A patch made largely of loops poses an awkward chemical problem: nonpolar rings and small aliphatic groups lie among charged side chains and backbone amides, and a binder must cover the former without stranding the latter away from water. The target here is a CENP-V/GFA domain-containing protein from Alphaproteobacteria, and the binder is a nanobody. Every structure and binding outcome below comes from a computed model of the interface, not from measurement.

Target sequence: MTDTGKIEGGCQCGAVRYEIASAPERISVCHCRDCQKSAGAPMVAWAMIPADDFRVSAGEARSVNSSGDSFRYFCGNCGTGLYYTNETYLPGIVDVQLMTLDTPEAFPPGAQVQTAEQAGWVTHLAAIPAFTRYPGAD

Starting nanobody: QVQLVESGGGMVQPGGSLRLSCAASGFTIGDNIMSWVRRAPGKGPEWVSTIYPDSDDINYADSVKGRFTISRDNAKNTLYLQMNSLKPEDTALYYCAAMVSEDWRLHWGQGTQVTVSS

Predicted starting complex, target first:
């Protein structure tokens, strides 16, 4: 899909919004400890976007320099992590947190990276009880 | 090389039915995540449905549940979308999408137009 339609996303509270000019093609899940700590989650899904195709359309993201040339951008009002840059390892790229897109289901991940730091139980989730809602709430 | 070719779009009256097809080549649809995504004029992409390679897990957007059915024929390497009880709001360009594990890229077809109007 090479159409330049409106692909949008933003933070939980709506204060920071962004637009992406082209459909993301490379989507991955990162299991590294930096992503785990930054998001408070076992992994983070990322969509790699050429920087020229990405813009913040409302509000302003705050940033932290997490290590070296790594910058993590988030909403200062609600704390939602939004995107990441590293001009050394990802020159000209904005790595967008996939689940902050308005339609993340359209862009499924195709690869996992940094599985060397993956929490061991993540690969065994299918072996523990799963509930559509809370137990007993169906 | 990966190729996705959609067909089966057209004009139909409200309440009508259409079946979309997506012929795939260069990879095996049964081994990969396959999706239908649509885009109405002036709007961003709207996810419609996904079928997963194992267990035949299927998910639908709330707007199409009970009306649309995704399916595949692995022998023909073809993905389908059966659309029943069509409404004017289903008018869109419908894309077949594949996350192909061999190259780790999300691939799209050119889309097939569906127009629902009296």
């Amino acid at each position: 899909m090479t159409d330049t339609g409106k692909i949008e996303g933003g933070c939980q509270c709506g204060a920071v919004r962004y637009e992406i000019a082209s459909a993301p093609e490379r989507i991955s899940v990162c299991h590294c400890r930096d992503c785990q700590k930054s998001a408070g989650a076992p992994m983070v899904a990322w969509a790699m976007i050429p920087a020229d195709d990405f813009r913040v359309s409302a509000g302003e993201a705050r940033s932290v320099n997490s290590s070296g040339d790594s910058f993590r951008y988030f909403c200062g009002n609600c704390g939602t992590g939004l995107y990441y840059t590293n001009e050394t390892y990802l020159p000209g790229i904005v790595d967008v947190q996939l689940m902050t897109l308005d339609t993340p289901e359209a862009f499924p991940p195709g690869a996992q990276v940094q599985t060397a730091e993956q929490a061991g139980w993540v690969t065994h989730l299918a072996a523990i009880p799963a509930f559509t809602r809370y137990p007993g709430a169906d | 090389q990966v190729q996705l070719v959609e067909s089966g779009g057209g004009m139909v009256q409200p309440g009508g039915s259409l079946r979309l097809s997506c012929a795939a080549s260069g990879f095996t649809i049964g081994d990969n995540i396959m999706s239908w995504v649509r885009r109405a004029p002036g709007k961003g992409p709207e996810w419609v449905s996904t079928i997963y390679p194992d267990s035949d897990d299927i998910n639908y957007a709330d707007s199409v549940k009970g009306r649309f059915t995704i399916s595949r024929d692995n022998a023909k390497n073809t993905l389908y979308l059966q659309m029943n009880s069509l409404k004017p709001e289903d008018t869109a360009l419908y894309y077949c999408a594949a996350m192909v594990s061999e190259d780790w890229r999300l691939h799209w077809g050119q889309g097939t137009q569906v127009t629902v109007s009296s």

Numbering is sequential along each chain and follows no antibody scheme. Each mutant is built on, and compared with, the best design so far, called the template.

At the start, the binder's framework covers the target's N-terminal segment and its E105, A106 and F107. In CDR1, I33 rests on target P108. In CDR3, M99 lies along target P108, P109 and G110, W104 meets target A111, and R105 forms a salt bridge with target E25. The binder's L106 makes a backbone-to-backbone hydrogen bond with target E25 and nestles among target E25, I27, F107 and P108.

Our calculations indicate that N32H/V100S disfavors complex formation. Neither position 32 in CDR1 nor position 100 in CDR3 holds a steady contact before or after, so the contacts do not explain the loss.

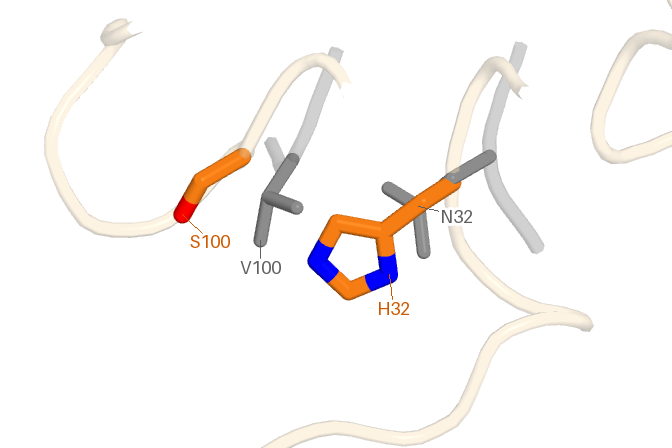
N32H/V100S, with old side chains in gray and new ones in orange; target residues, blue in close-ups, are too distant to be drawn here. These views use one predicted model apiece and draw its polar contacts as dashes; the text counts only contacts that most of the models share.

All told, D103W/W104T is predicted to bind far more weakly. In the template, CDR3 residue D103 only grazes target R26, while W104 leans on target A111. The mutant cannot be placed reliably on the target. Losing the indole at 104 or adding one at 103 could be responsible.

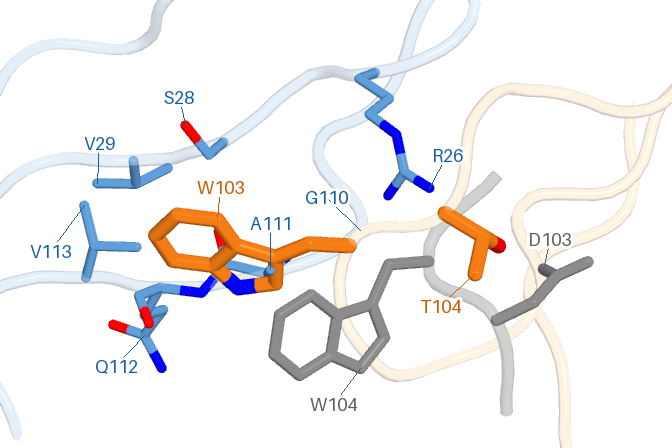
D103W/W104T laid onto the template's pose, near target R26, S28, G110 and A111.

For M99I/W104D/R105K, predicted affinity is far lower than the template's, and no dependable binding pose emerges. These CDR3 mutations alter the contacts with target P108 through A111 and with target E25 all at once. A carboxylate replacing the ring beside target A111 is a plausible liability, but it is not tested alone.

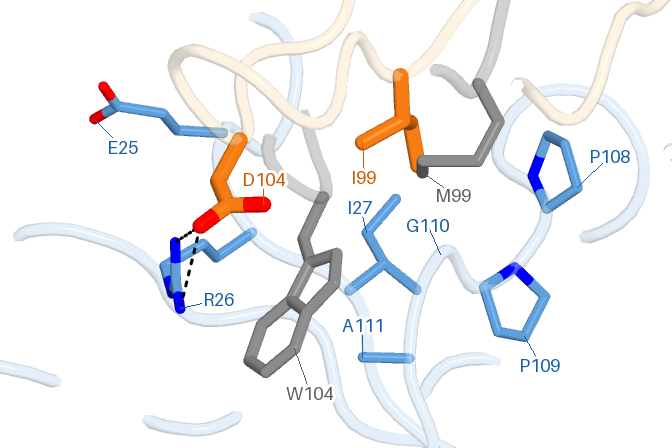
M99I and W104D with target E25, I27 and P108 through A111.

With Y52D/L106T, modeled binding is diminished. Position 52 in CDR2 has no lasting contact in either form. T106 keeps the backbone bond to target E25 but loses leucine's packing against target I27, F107 and P108, suggesting that it is too short and polar for this patch. New framework contacts do not compensate, and the starting design remains the template.

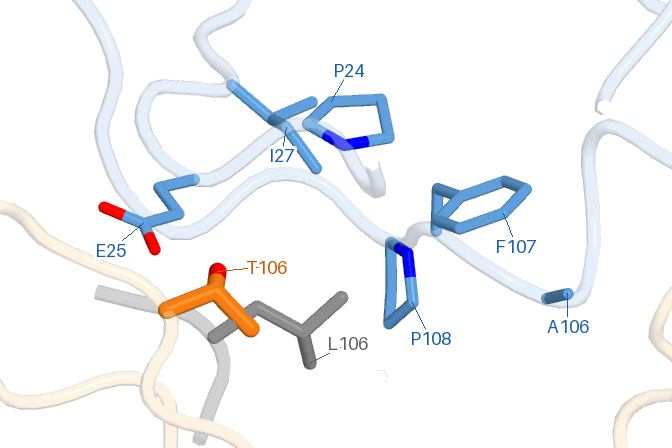
L106T with target E25, I27, F107 and P108.

The calculations indicate that S35I/P53G favors complex formation. In CDR1, S35 has no steady contact, whereas I35 reaches target P108, whose nonpolar ring suits an aliphatic partner. That contact is the likeliest explanation, although P53G, which stays off the target, could help by loosening CDR2. Both mutations enter the template.

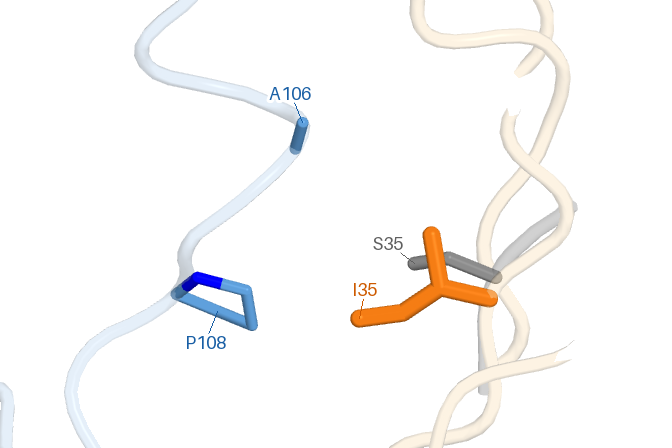
S35I with target A106 and P108.

Overall, I35S/D103N/L106Y is expected to bind far more weakly. Restoring serine at 35 gives up most of that contact with target P108, and the binder's I33 loses the same proline. N103 lacks the backbone hydrogen bond that D103 makes to target R26 in this template. Y106 keeps leucine's contacts and adds a hydrogen bond to the backbone of target P108, so the losses elsewhere may matter more.

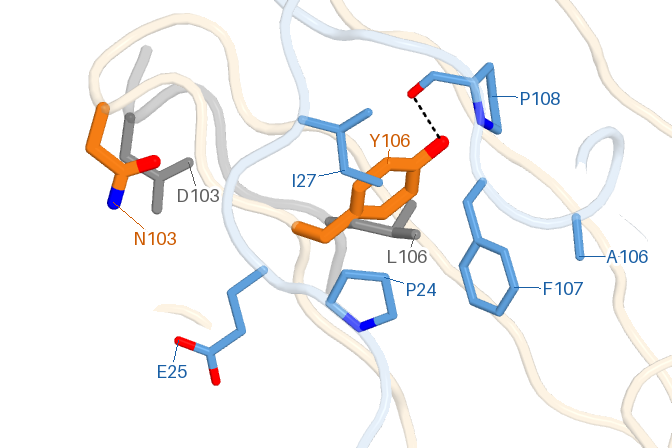
L106Y and D103N with target E25, I27, F107 and P108.

For I29V/M99Y, computed affinity is lower than the template's. Position 29 in CDR1 stays out of contact. Y99 retains the packing on target P109 and G110 and hydrogen-bonds to the backbone of target P108 and G110. However, the binder's I33 and W47 lose target P108 and A106 respectively, which may outweigh the new bonds.

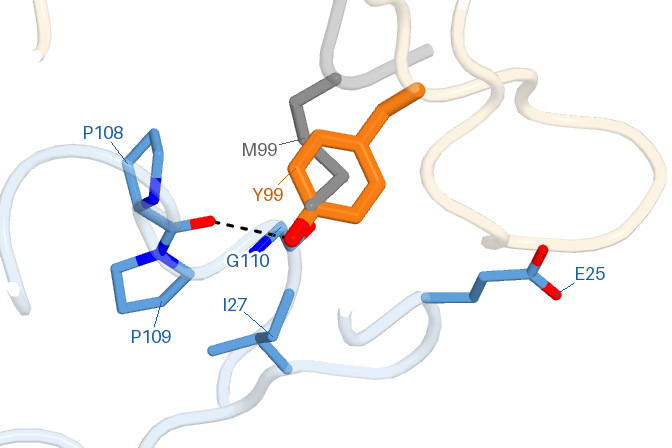
M99Y with target I27, P108, P109 and G110.

With G30D/L106W, predicted binding is essentially unaffected. Position 30 in CDR1 does not engage the target. W106 gains a hydrogen bond to the backbone of target P108 but gives up target F107, while the binder's I33 and M99 slip off target P108 and P109 respectively. Gains and losses appear to cancel, and the template stands.

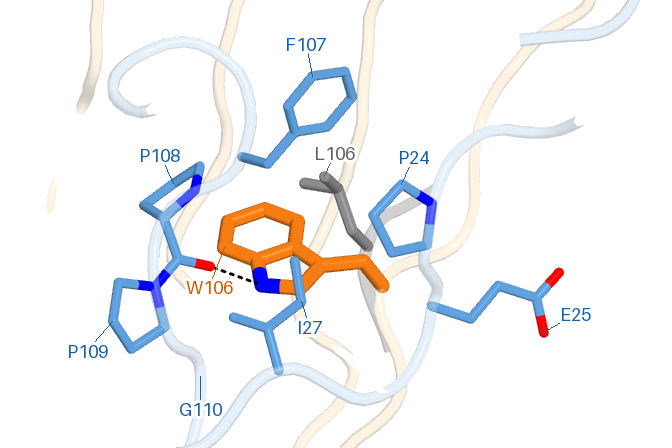
L106W with target E25, I27, F107 and P108.

Our calculations indicate that D103P/R105Q/L106G strongly disfavors the complex, and they yield no convincing pose. Proline constrains the CDR3 backbone where D103 bonds to target R26, glutamine removes the charge that pairs with target E25, and glycine offers no side chain to target I27, F107 and P108. Any of these could contribute.

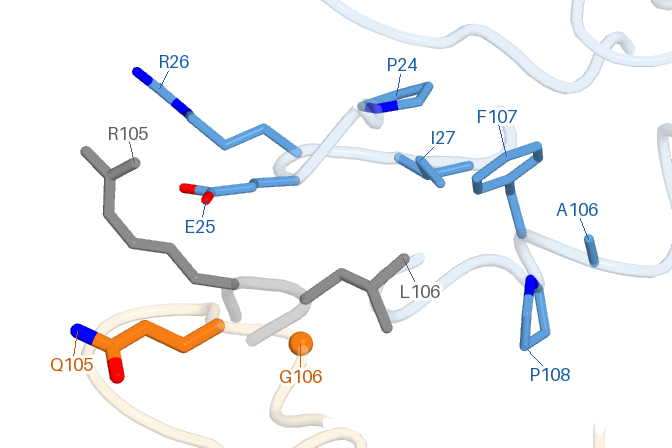
L106G and R105Q with target E25, R26, I27, F107 and P108.

On balance, S55D/L106Y is predicted to bind more weakly. Position 55 in CDR2 makes no steady contact with either side chain. Y106 trades packing on target F107 for a hydrogen bond to the backbone of target P108, and the binder's I33 and M99 again lose their proline contacts. Much the same shifts accompany the neutral G30D/L106W mutant, so they do not fully explain this result.

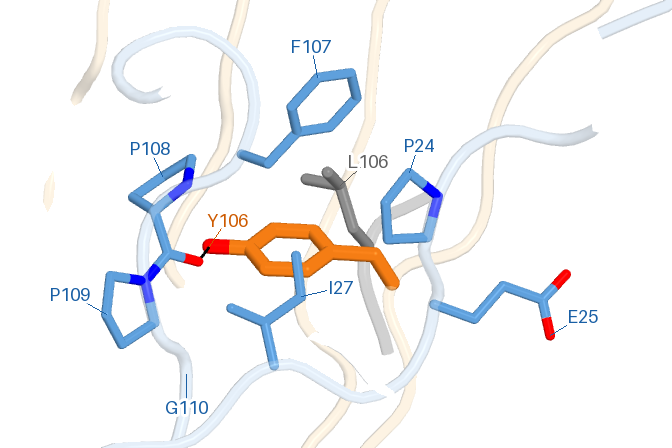
L106Y with target E25, I27, F107, P108 and P109.

For I35L/R105K/L106I, modeled affinity is lower than the template's. L35 still touches target P108, and K105 keeps the salt bridge with target E25. I106 retains the backbone bond but no longer packs against target E25 or P108. Branching next to the backbone may fit poorly here, though the other mutations could share the cost.

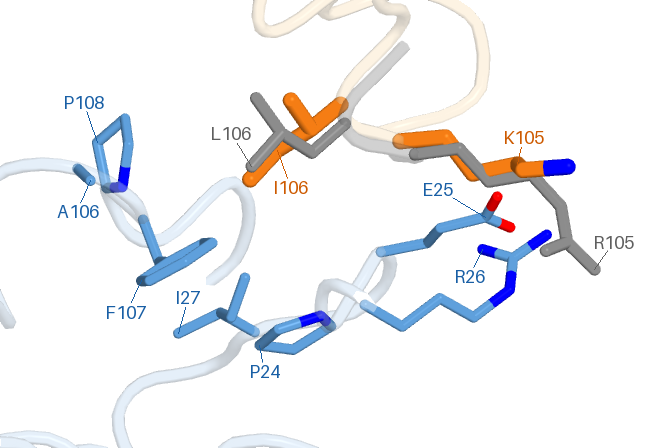
L106I and R105K with target E25, R26, I27, F107 and P108.

With I33Y/W104Y/L106I, predicted binding is greatly diminished. Y33 loses target P108, Y104 only brushes target A111 and nearby residues, and I106 keeps its backbone bond but packs against target F107 alone. The binder's W47, M99 and D103 also shed contacts, suggesting a general loosening of the interface.

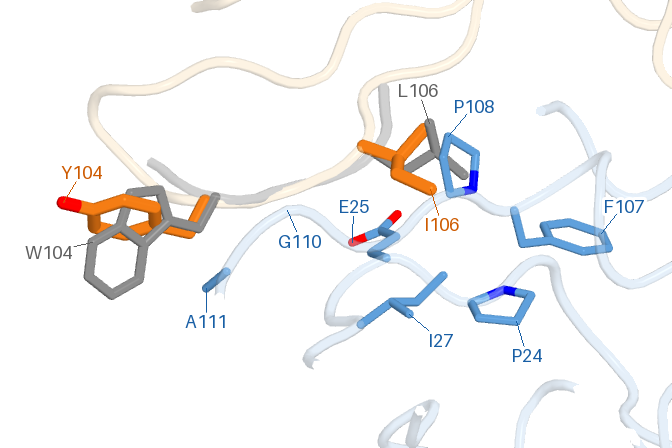
L106I and W104Y with target E25, I27, F107, G110 and A111.

The calculations indicate that M99Y/V100S favors complex formation, and it becomes the template. Y99 covers target P108, P109 and G110 and hydrogen-bonds to the backbone of target P108 and G110. Tyrosine plausibly suits this stretch, offering a ring to the prolines and a hydroxyl to exposed peptide groups. Framework W108 gains a bond to the backbone of target P24, although the binder's I33, D103 and W104 lose contacts. S100 stays off the target. Each mutation has already appeared in a poorer mutant, so the benefit seems to depend on context.

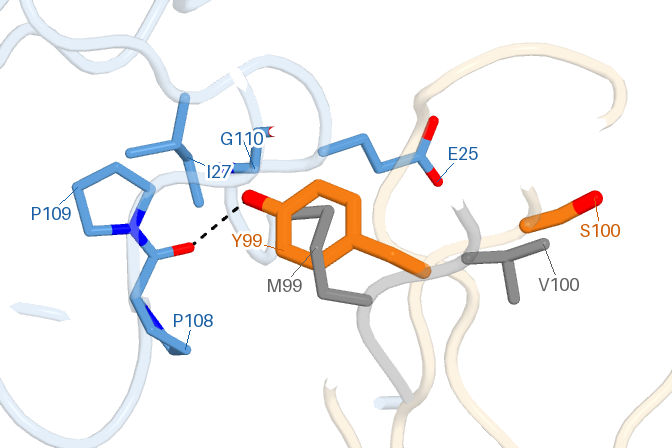
M99Y/V100S with target I27, P108, P109 and G110.

All told, R105Y/L106V is expected to bind far more weakly. Y105 replaces the salt bridge to target E25 with a hydrogen bond from a neutral side chain. V106 contacts only target E25, as L106 does in this template, and the binder's Y99 loses its bond to target G110. The missing charge pair is a likely cause, even though the mutation also removes a positive charge from beside target R26.

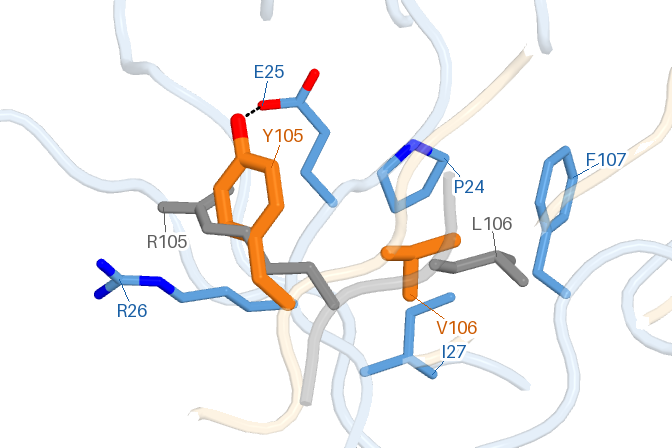
L106V and R105Y with target E25, R26, I27 and F107.

With M34A/S101T/L106Y, modeled binding is enhanced, and all three mutations are kept. Y106 preserves the backbone bond to target E25, extends the packing to target I27 and P108, and hydrogen-bonds to that proline's backbone. The binder's Y99 gives up target P109 and its earlier hydrogen bonds, and now bonds to the backbone of target I27. Meanwhile, N32 bonds to the backbone of target G110, I33 regains target P108, and framework Y95 bonds to target D3. Positions 34 in CDR1 and 101 in CDR3 make no steady contact, but they or the changed template may matter, since the earlier mutants carrying L106Y fare worse.

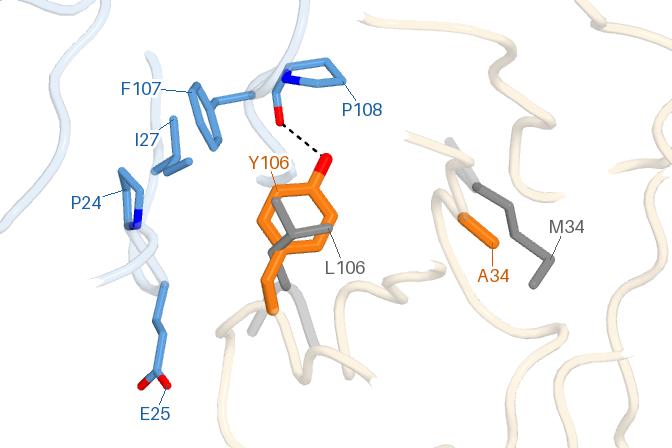
L106Y and M34A with target E25, I27, F107 and P108.

This design is the best overall. It carries M34A/S35I/P53G/M99Y/V100S/S101T/L106Y and is predicted to bind far better than the starting nanobody, with a confidently modeled interface.

Final sequence: QVQLVESGGGMVQPGGSLRLSCAASGFTIGDNIAIWVRRAPGKGPEWVSTIYGDSDDINYADSVKGRFTISRDNAKNTLYLQMNSLKPEDTALYYCAAYSTEDWRYHWGQGTQVTVSS

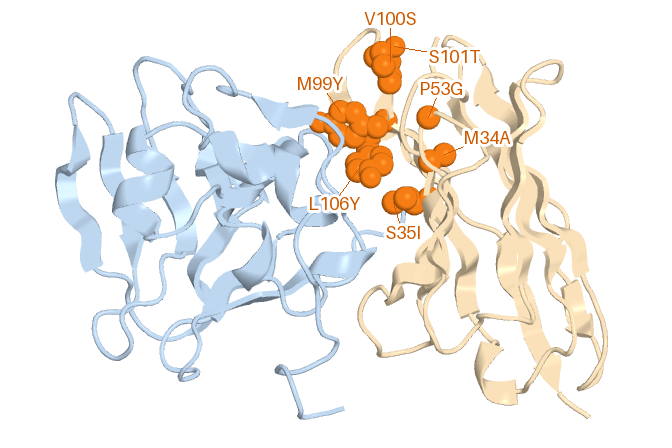
The whole final complex, with the target in pale blue, the binder in pale orange and the side chains that differ from the start as orange spheres.

The predictions favor a binder that surrounds target P108 with nonpolar surface and hydrogen-bonds to the nearby backbone. Isoleucines at binder positions 33 and 35 supply the packing, and tyrosines at 99 and 106 combine packing with hydrogen bonds, though they are favored only in certain combinations. Target E25 is best served by a positive side chain at 105, arginine in the best design, and by backbone pairing with 106. Tryptophan at 104 covers target A111, while framework V37, R39, P45, W47, Y95 and W108 hold the target's N-terminal segment and its E105 through F107. The predictions disfavor mutants that replace the binder's W104, neutralize 105, lose the CDR1 packing on target P108 without compensation, or put glycine or a beta-branched residue at 106, although each of these changes is seen only alongside other mutations.